Nanobody variants against the head decoration protein

Target, head decoration protein: MKMFEQIGEFTPDSLITSEDFSILKEGIGLKAGQGVLKRGSLIVKSEKAGYLAGTADIEGKIFGILTDDTDTGADAAGDNIPAVCYQTGNFNRAAVIVAEGATVDTYEDDMKAVSLFLRNVQKYE

Starting nanobody, numbered sequentially along the chain: QLQLVESGGGLVQAGGSMRLSCAASTNVGQYTTGWHRQAPGKQRELVAKIANALIEYADSVKGRFTISRDNTKNTVYLQMNSLKVEDTAVYYCAAFSIPKELTYWGQGTQVTVSS

Modelled complex:
Amino acid sequence: MKMFEQIGEFTPDSLITSEDFSILKEGIGLKAGQGVLKRGSLIVKSEKAGYLAGTADIEGKIFGILTDDTDTGADAAGDNIPAVCYQTGNFNRAAVIVAEGATVDTYEDDMKAVSLFLRNVQKYE
Amino acid sequence: QLQLVESGGGLVQAGGSMRLSCAASTNVGQYTTGWHRQAPGKQRELVAKIANALIEYADSVKGRFTISRDNTKNTVYLQMNSLKVEDTAVYYCAAFSIPKELTYWGQGTQVTVSS
């Protein structure tokens, strides 16, 4: 077990700012029919539904990074699937997932604007 | 507008193999892409589909067919092995836009499996 954990919500008695980064999470309904979206997927919100960034025909804003693998199924006609995304944080650039053929670097400025920060880590795929 | 062009169909002996290709006019990774088929007198049915985190096959083709895609060539493939006479059909490439709930279709390519 780590000696120190990330402090998610503020507490009045905690002030570890140089090592801590408040982890904010928010729920979203993922549009059905996107398959199993993996932890680390970058999510764009459009018309109250979440989509993997790089999906065709989306006009929306960066929402967050998916916290857990979520099976959205294969049928787009279903209800949205509840999921949770990180709203802030420092993320390994190589671990953030977007649609095939797109690149996460395309989204970097928009991600920074909402406090999602990409970091370089050695030799990742 | 997304355009899909199938190729690779033709005549093949039962037990043989064939590879279908579908060239897309844009990045296939943005869509749920796949193959459907329609045999004479039958309704069109899903054969296989692929998305970023999903590959599905019809039960009738599992273990014999493999779907894949090459985003650098904007191409979706269907490798068909151990072909049966029942696989005879027109095979259609499809791309589905999840936000629009709209399917784009190719023109189809005939696959005929002779016994």

Nothing here is measured at the bench; all structures and effects on binding are computed predictions.

1. The binder is changed from glycine 29 to isoleucine, and what follows is a large predicted impairment of binding. Gly29, in CDR1, only grazes target Ala99 and Glu100, and with isoleucine the binder has no reliable placement. There may be too little room beside this target loop, or CDR1 may need the backbone freedom of glycine.

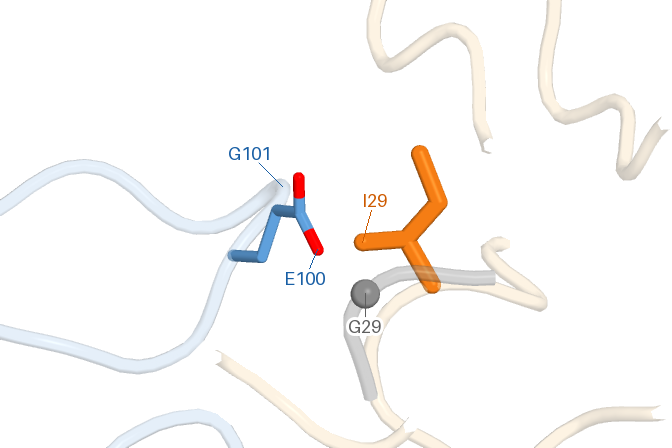
Glycine 29 to isoleucine near target Glu100 and Gly101, with the old residue gray, the new one orange and the target blue. Each close-up shows one of several predicted models, with close polar atoms joined by dashes; only those that persist from model to model count as bonds in the text.

2. With asparagine 27 to tyrosine in CDR1, predicted affinity decreases sharply. Binder Asn27 hydrogen-bonds to the backbone of target Glu100 and rests against Gly101, whereas the mutant yields no dependable complex. A bulky ring probably cannot reproduce the short reach of the amide.

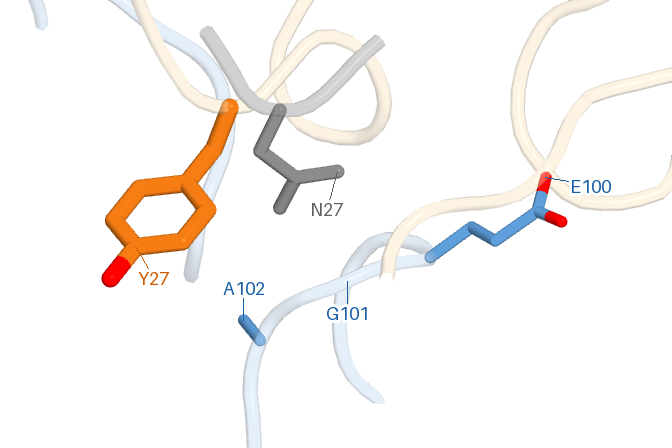
Asparagine 27 to tyrosine, with target Glu100, Gly101 and Ala102.

3. With asparagine 52 to glutamate in CDR2, the binder is expected to bind far less avidly. Its Asn52 lies against target Leu52 and Ala99 and hydrogen-bonds to the Glu100 backbone. The mutant's position on the target is uncertain. Glutamate lacks the amide's hydrogen-bond donor and brings negative charge toward target Glu100, and either could be responsible.

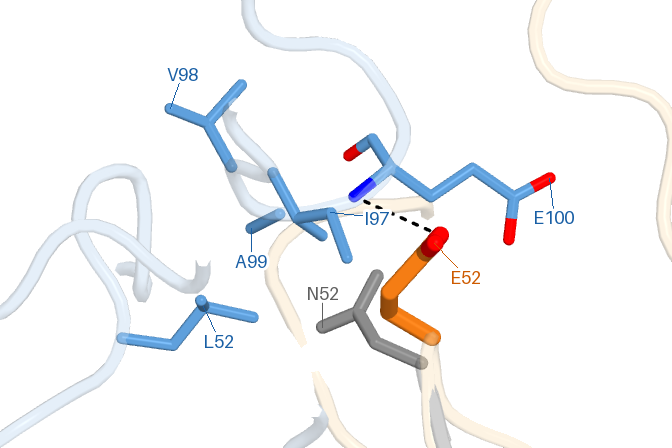
Asparagine 52 to glutamate, with target Leu52, Ala99 and Glu100.

4. For predicted binding, leucine 54 to threonine in CDR2 is beneficial. Leucine sits against target Gly35 and Ala74. Threonine keeps the Gly35 contact, gives up Ala74 and hydrogen-bonds to the backbone of target Val36. A small polar side chain seems to suit this loop's exposed backbone. The mutant replaces the starting design as the running best.

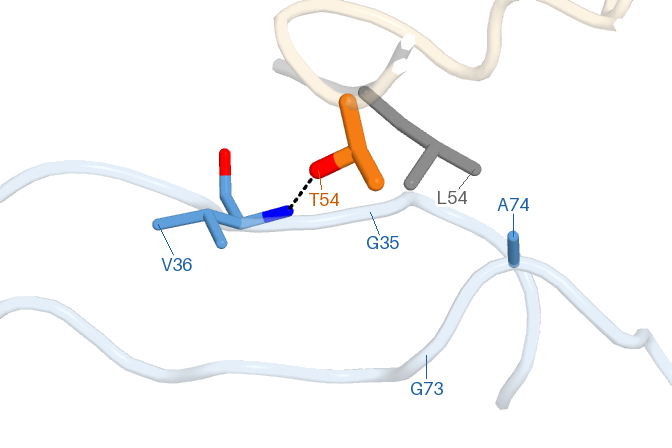
Leucine 54 to threonine, with target Gly35, Val36, Gly73 and Ala74.

5. Asparagine 52 to serine is predicted to impair binding severely. In the running best, binder Asn52 now hydrogen-bonds to the backbone of target Gln34. Serine only skims target Gln34, Val36, Leu37 and Leu52. Although polar, it is probably too short to make the same bond.

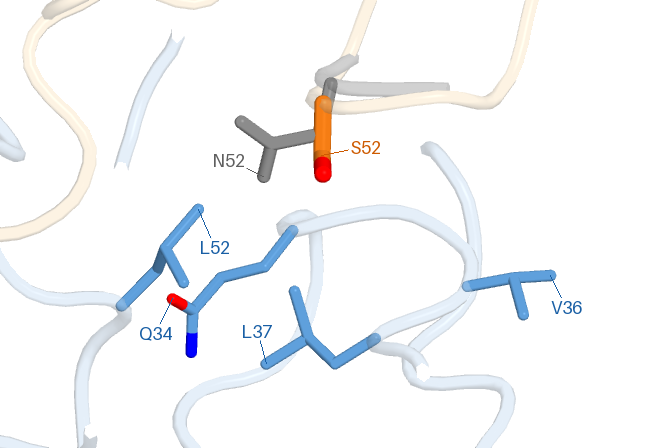
Asparagine 52 to serine, with target Gln34, Val36, Leu37 and Leu52.

6. CDR1 is changed from tyrosine 31 to histidine, and the computed consequence is much weaker binding. Binder Tyr31 leans on target Ala56, and with histidine no convincing bound arrangement emerges. The smaller, more polar ring may cover the alanine poorly or give CDR1 less support.

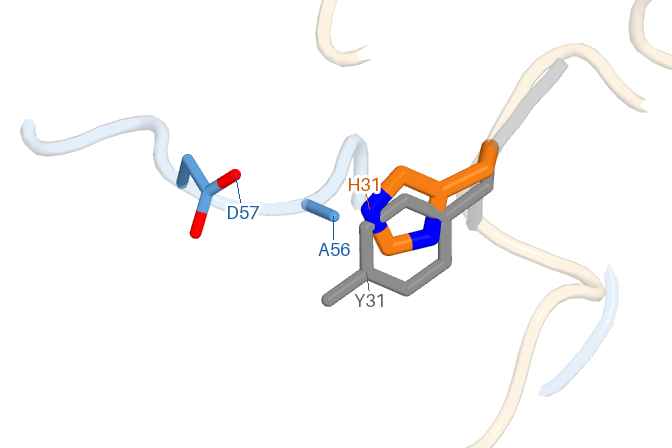
Tyrosine 31 to histidine, with target Ala56 and Asp57.

7. On changing leucine 102 to glutamate in CDR3, affinity is expected to increase. Neither side chain keeps a consistent contact with the target, so the contacts do not explain the gain. Glu102 is carried forward with Thr54 in the running best.

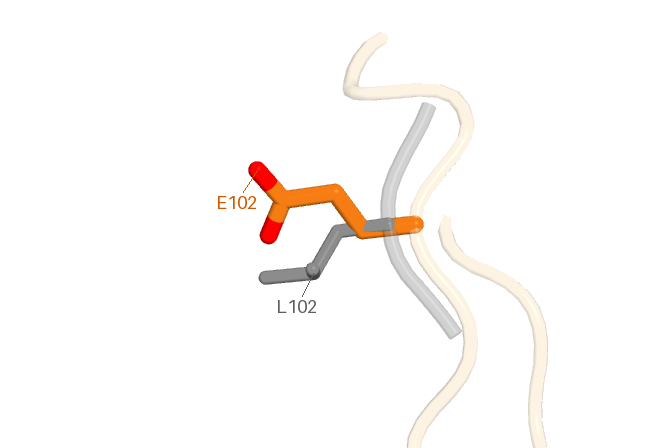
Leucine 102 to glutamate, with no target residue near enough to draw.

8. With tyrosine 104 to phenylalanine in CDR3, the binder is predicted to bind much as before. Tyrosine only brushes target Asp57, and phenylalanine makes no lasting contact. Elsewhere, binder Glu56 comes off target Ala74. The hydroxyl appears to contribute little, and the running best keeps Tyr104.

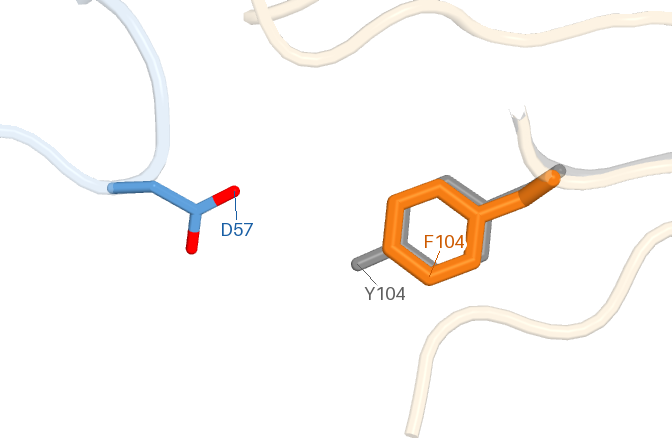
Tyrosine 104 to phenylalanine, with target Asp57.

9. For modelled binding, glutamate 101 to aspartate in CDR3 is essentially inconsequential. Binder Glu101 lies along target Lys31 and forms a salt bridge with it. The shorter aspartate holds no stable contact, and binder Ile98 also parts from target Tyr51. These losses cost little, which suggests that the salt bridge is dispensable. Glu101 stays in the running best.

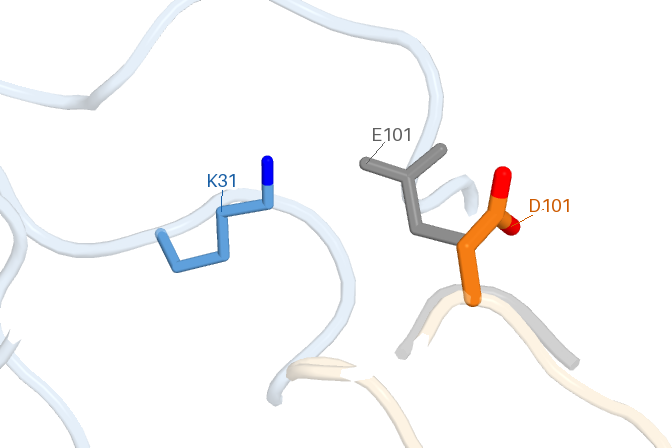
Glutamate 101 to aspartate, with target Lys31.

10. Proline 99 to tryptophan in CDR3 impairs predicted binding. Proline nestles against target Tyr51, Asp57 and Ile58. Tryptophan keeps these partners and reaches target Glu47, while binder Ile98 picks up target Gly33. However, binder Lys49 loses its salt bridge with target Asp75, and binder Glu56 also leaves that like-charged residue. Losing the bridge, or proline's rigidity, may outweigh the added packing.

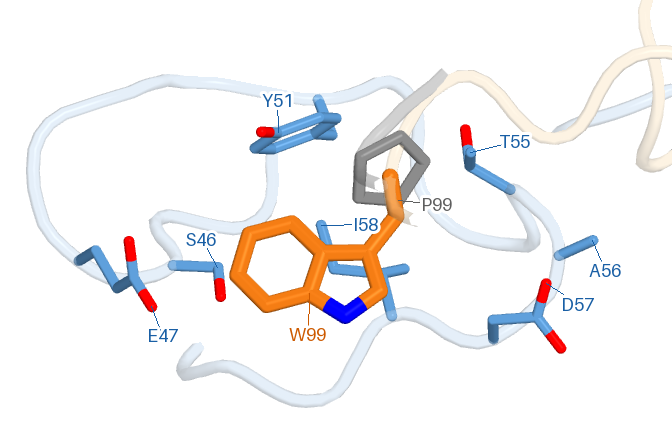
Proline 99 to tryptophan, with target Glu47, Tyr51, Asp57 and Ile58.

11. The binder is changed from threonine 54 to leucine, and a predicted impairment follows. Leucine touches target Gly35, Gly73 and Ala74 but cannot hydrogen-bond to the Val36 backbone. Binder Asn52 also loses contact with target Leu37, and binder Glu56 is no longer near target Asp75. This reversal agrees with mutant 4: the hydrogen bond seems worth more than broader nonpolar contact.

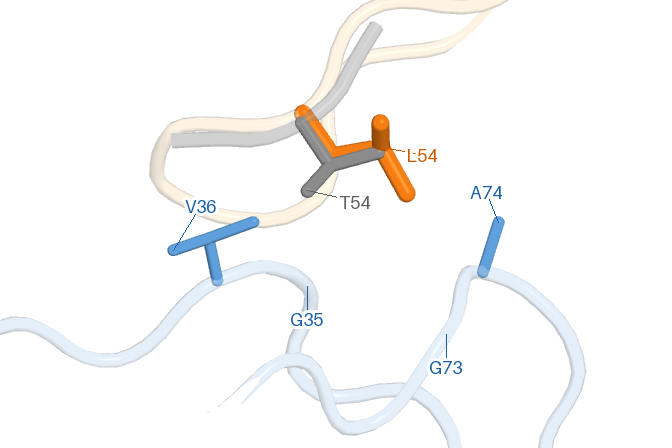
Threonine 54 to leucine, with target Gly35, Val36, Gly73 and Ala74.

12. On changing threonine 32 to tyrosine in CDR1, affinity is expected to fall steeply. Threonine is only just in reach of target Gly33, and tyrosine adds merely a glancing contact with target Ala74. Elsewhere, binder Gln30 gains packing with target Gly54 and Thr55 and a hydrogen bond to the Gly54 backbone, while binder Glu56 leaves target Ala74 and Asp75. These contacts do not readily explain the drop; the ring may disturb the binder's own loops.

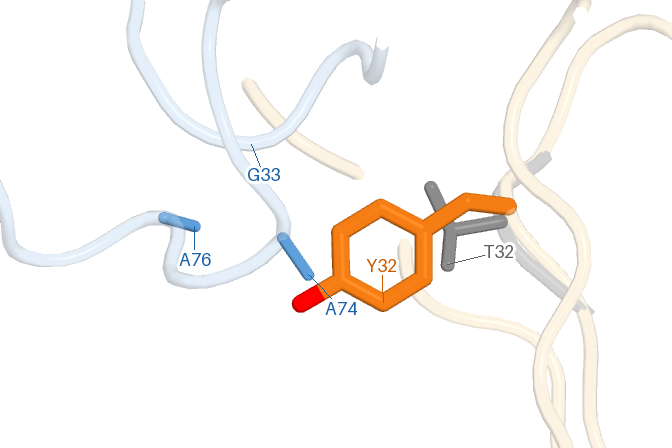
Threonine 32 to tyrosine, with target Gly33, Ala74 and Ala76.

13. With glutamate 56 to valine in CDR2, the binder is predicted to bind more avidly. Glutamate rests on target Ala74 but holds its negative charge close to target Asp75. Valine is neutral and scarcely reaches Ala74, so relief from repulsion is the likely benefit. Val56 joins Thr54 and Glu102 in the running best.

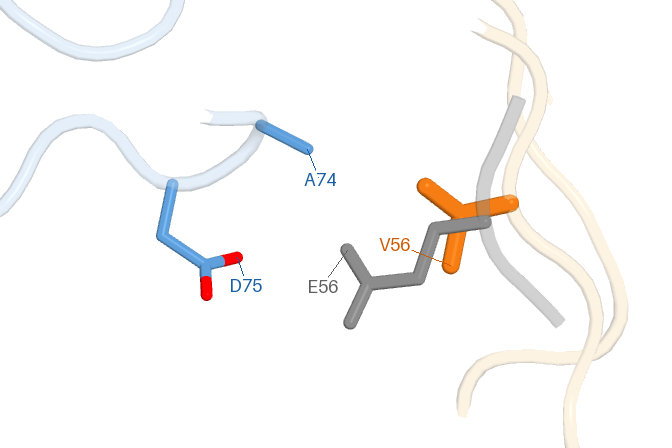
Glutamate 56 to valine, with target Ala74 and Asp75.

14. For computed binding, tyrosine 31 to serine is very harmful. The binder's tyrosine covers target Ala56, and the serine mutant cannot be placed with confidence. Together with the histidine mutant, this suggests that neither a hydroxyl alone nor a smaller polar ring replaces tyrosine's broad surface.

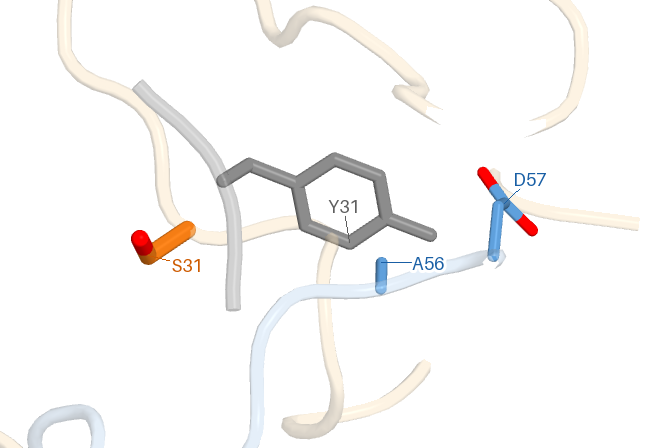
Tyrosine 31 to serine, laid onto the earlier design's pose, with target Ala56 and Asp57.

15. Asparagine 52 to tyrosine is expected to weaken binding greatly. Binder Asn52 hydrogen-bonds to the backbone of target Gln34 and contacts Leu37. Tyrosine instead spreads over target Gln34, Leu52, Thr55 and Ala99, hydrogen-bonding to Thr55. Binder Arg69 gains packing with target Glu100, but binder Asn27 loses its bond to that residue's backbone, and binder Ile98 leaves target Thr55. The ring appears to gain its contacts at the expense of more useful ones.

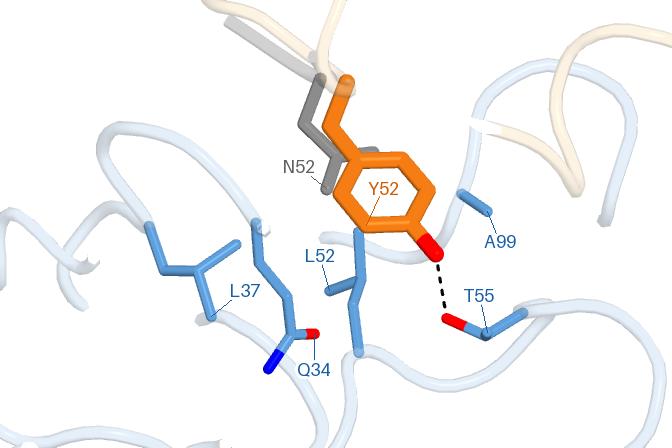
Asparagine 52 to tyrosine, with target Gln34, Leu37, Leu52, Thr55 and Ala99.

16. The binder is changed from glycine 29 to lysine, and the modelled result is a large loss of binding. Glycine lies just at the edge of target Ala99 and Glu100. Lysine could in principle pair with that glutamate, yet no trustworthy complex results. As with isoleucine, crowding or a strained backbone is the plausible cause.

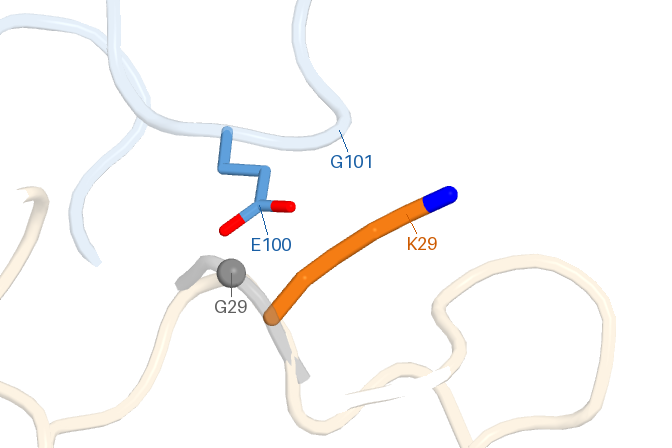
Glycine 29 to lysine, with target Glu100 and Gly101.

The overall best is mutant 13, which combines leucine 54 to threonine, glutamate 56 to valine and leucine 102 to glutamate. Its interface is modelled with confidence, and it is predicted to bind far better than the starting design.

Its sequence: QLQLVESGGGLVQAGGSMRLSCAASTNVGQYTTGWHRQAPGKQRELVAKIANATIVYADSVKGRFTISRDNTKNTVYLQMNSLKVEDTAVYYCAAFSIPKEETYWGQGTQVTVSS

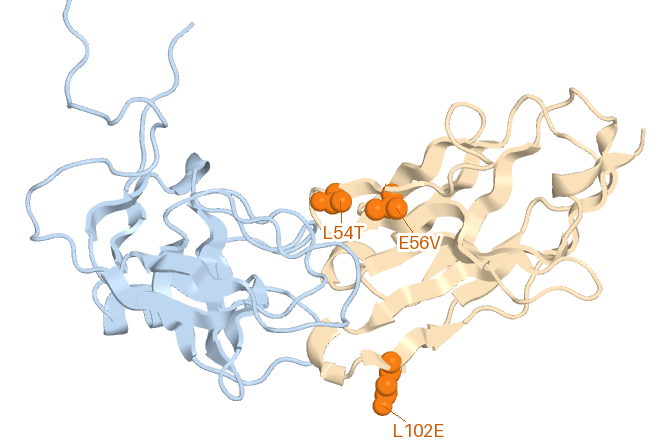
The whole final complex, with the target pale blue, the binder pale orange and the side chains that differ from the start as orange spheres.

Against this target, the predictions favor compact polar side chains that hydrogen-bond to loop backbone: binder Asn27 to target Glu100, binder Asn52 to target Gln34, and binder Thr54 to target Val36. They also favor glycine at binder position 29, tyrosine at 31 against target Ala56, and neutral valine at 56 near target Asp75, which pairs with binder Lys49.

In CDR3, they favor Pro99 against target Tyr51, Asp57 and Ile58, and glutamate at 102 for reasons the contacts leave open. Binder positions 101 and 104 tolerate the conservative substitutions tried. The modelled interface also draws on nonpolar packing by binder Phe96 and Ile98, and on salt bridges from binder Lys100 to target Asp57 and from binder Arg69 to target Glu100, though no mutant tests these.

The predictions argue against added bulk at binder positions 27, 29, 32 and 99, a smaller residue at 31, a shorter, acidic or aromatic one at 52, leucine at 54, and negative charge beside target Asp75. Extra packing is a poor predicted trade here when it displaces a well-placed hydrogen bond to the target's backbone.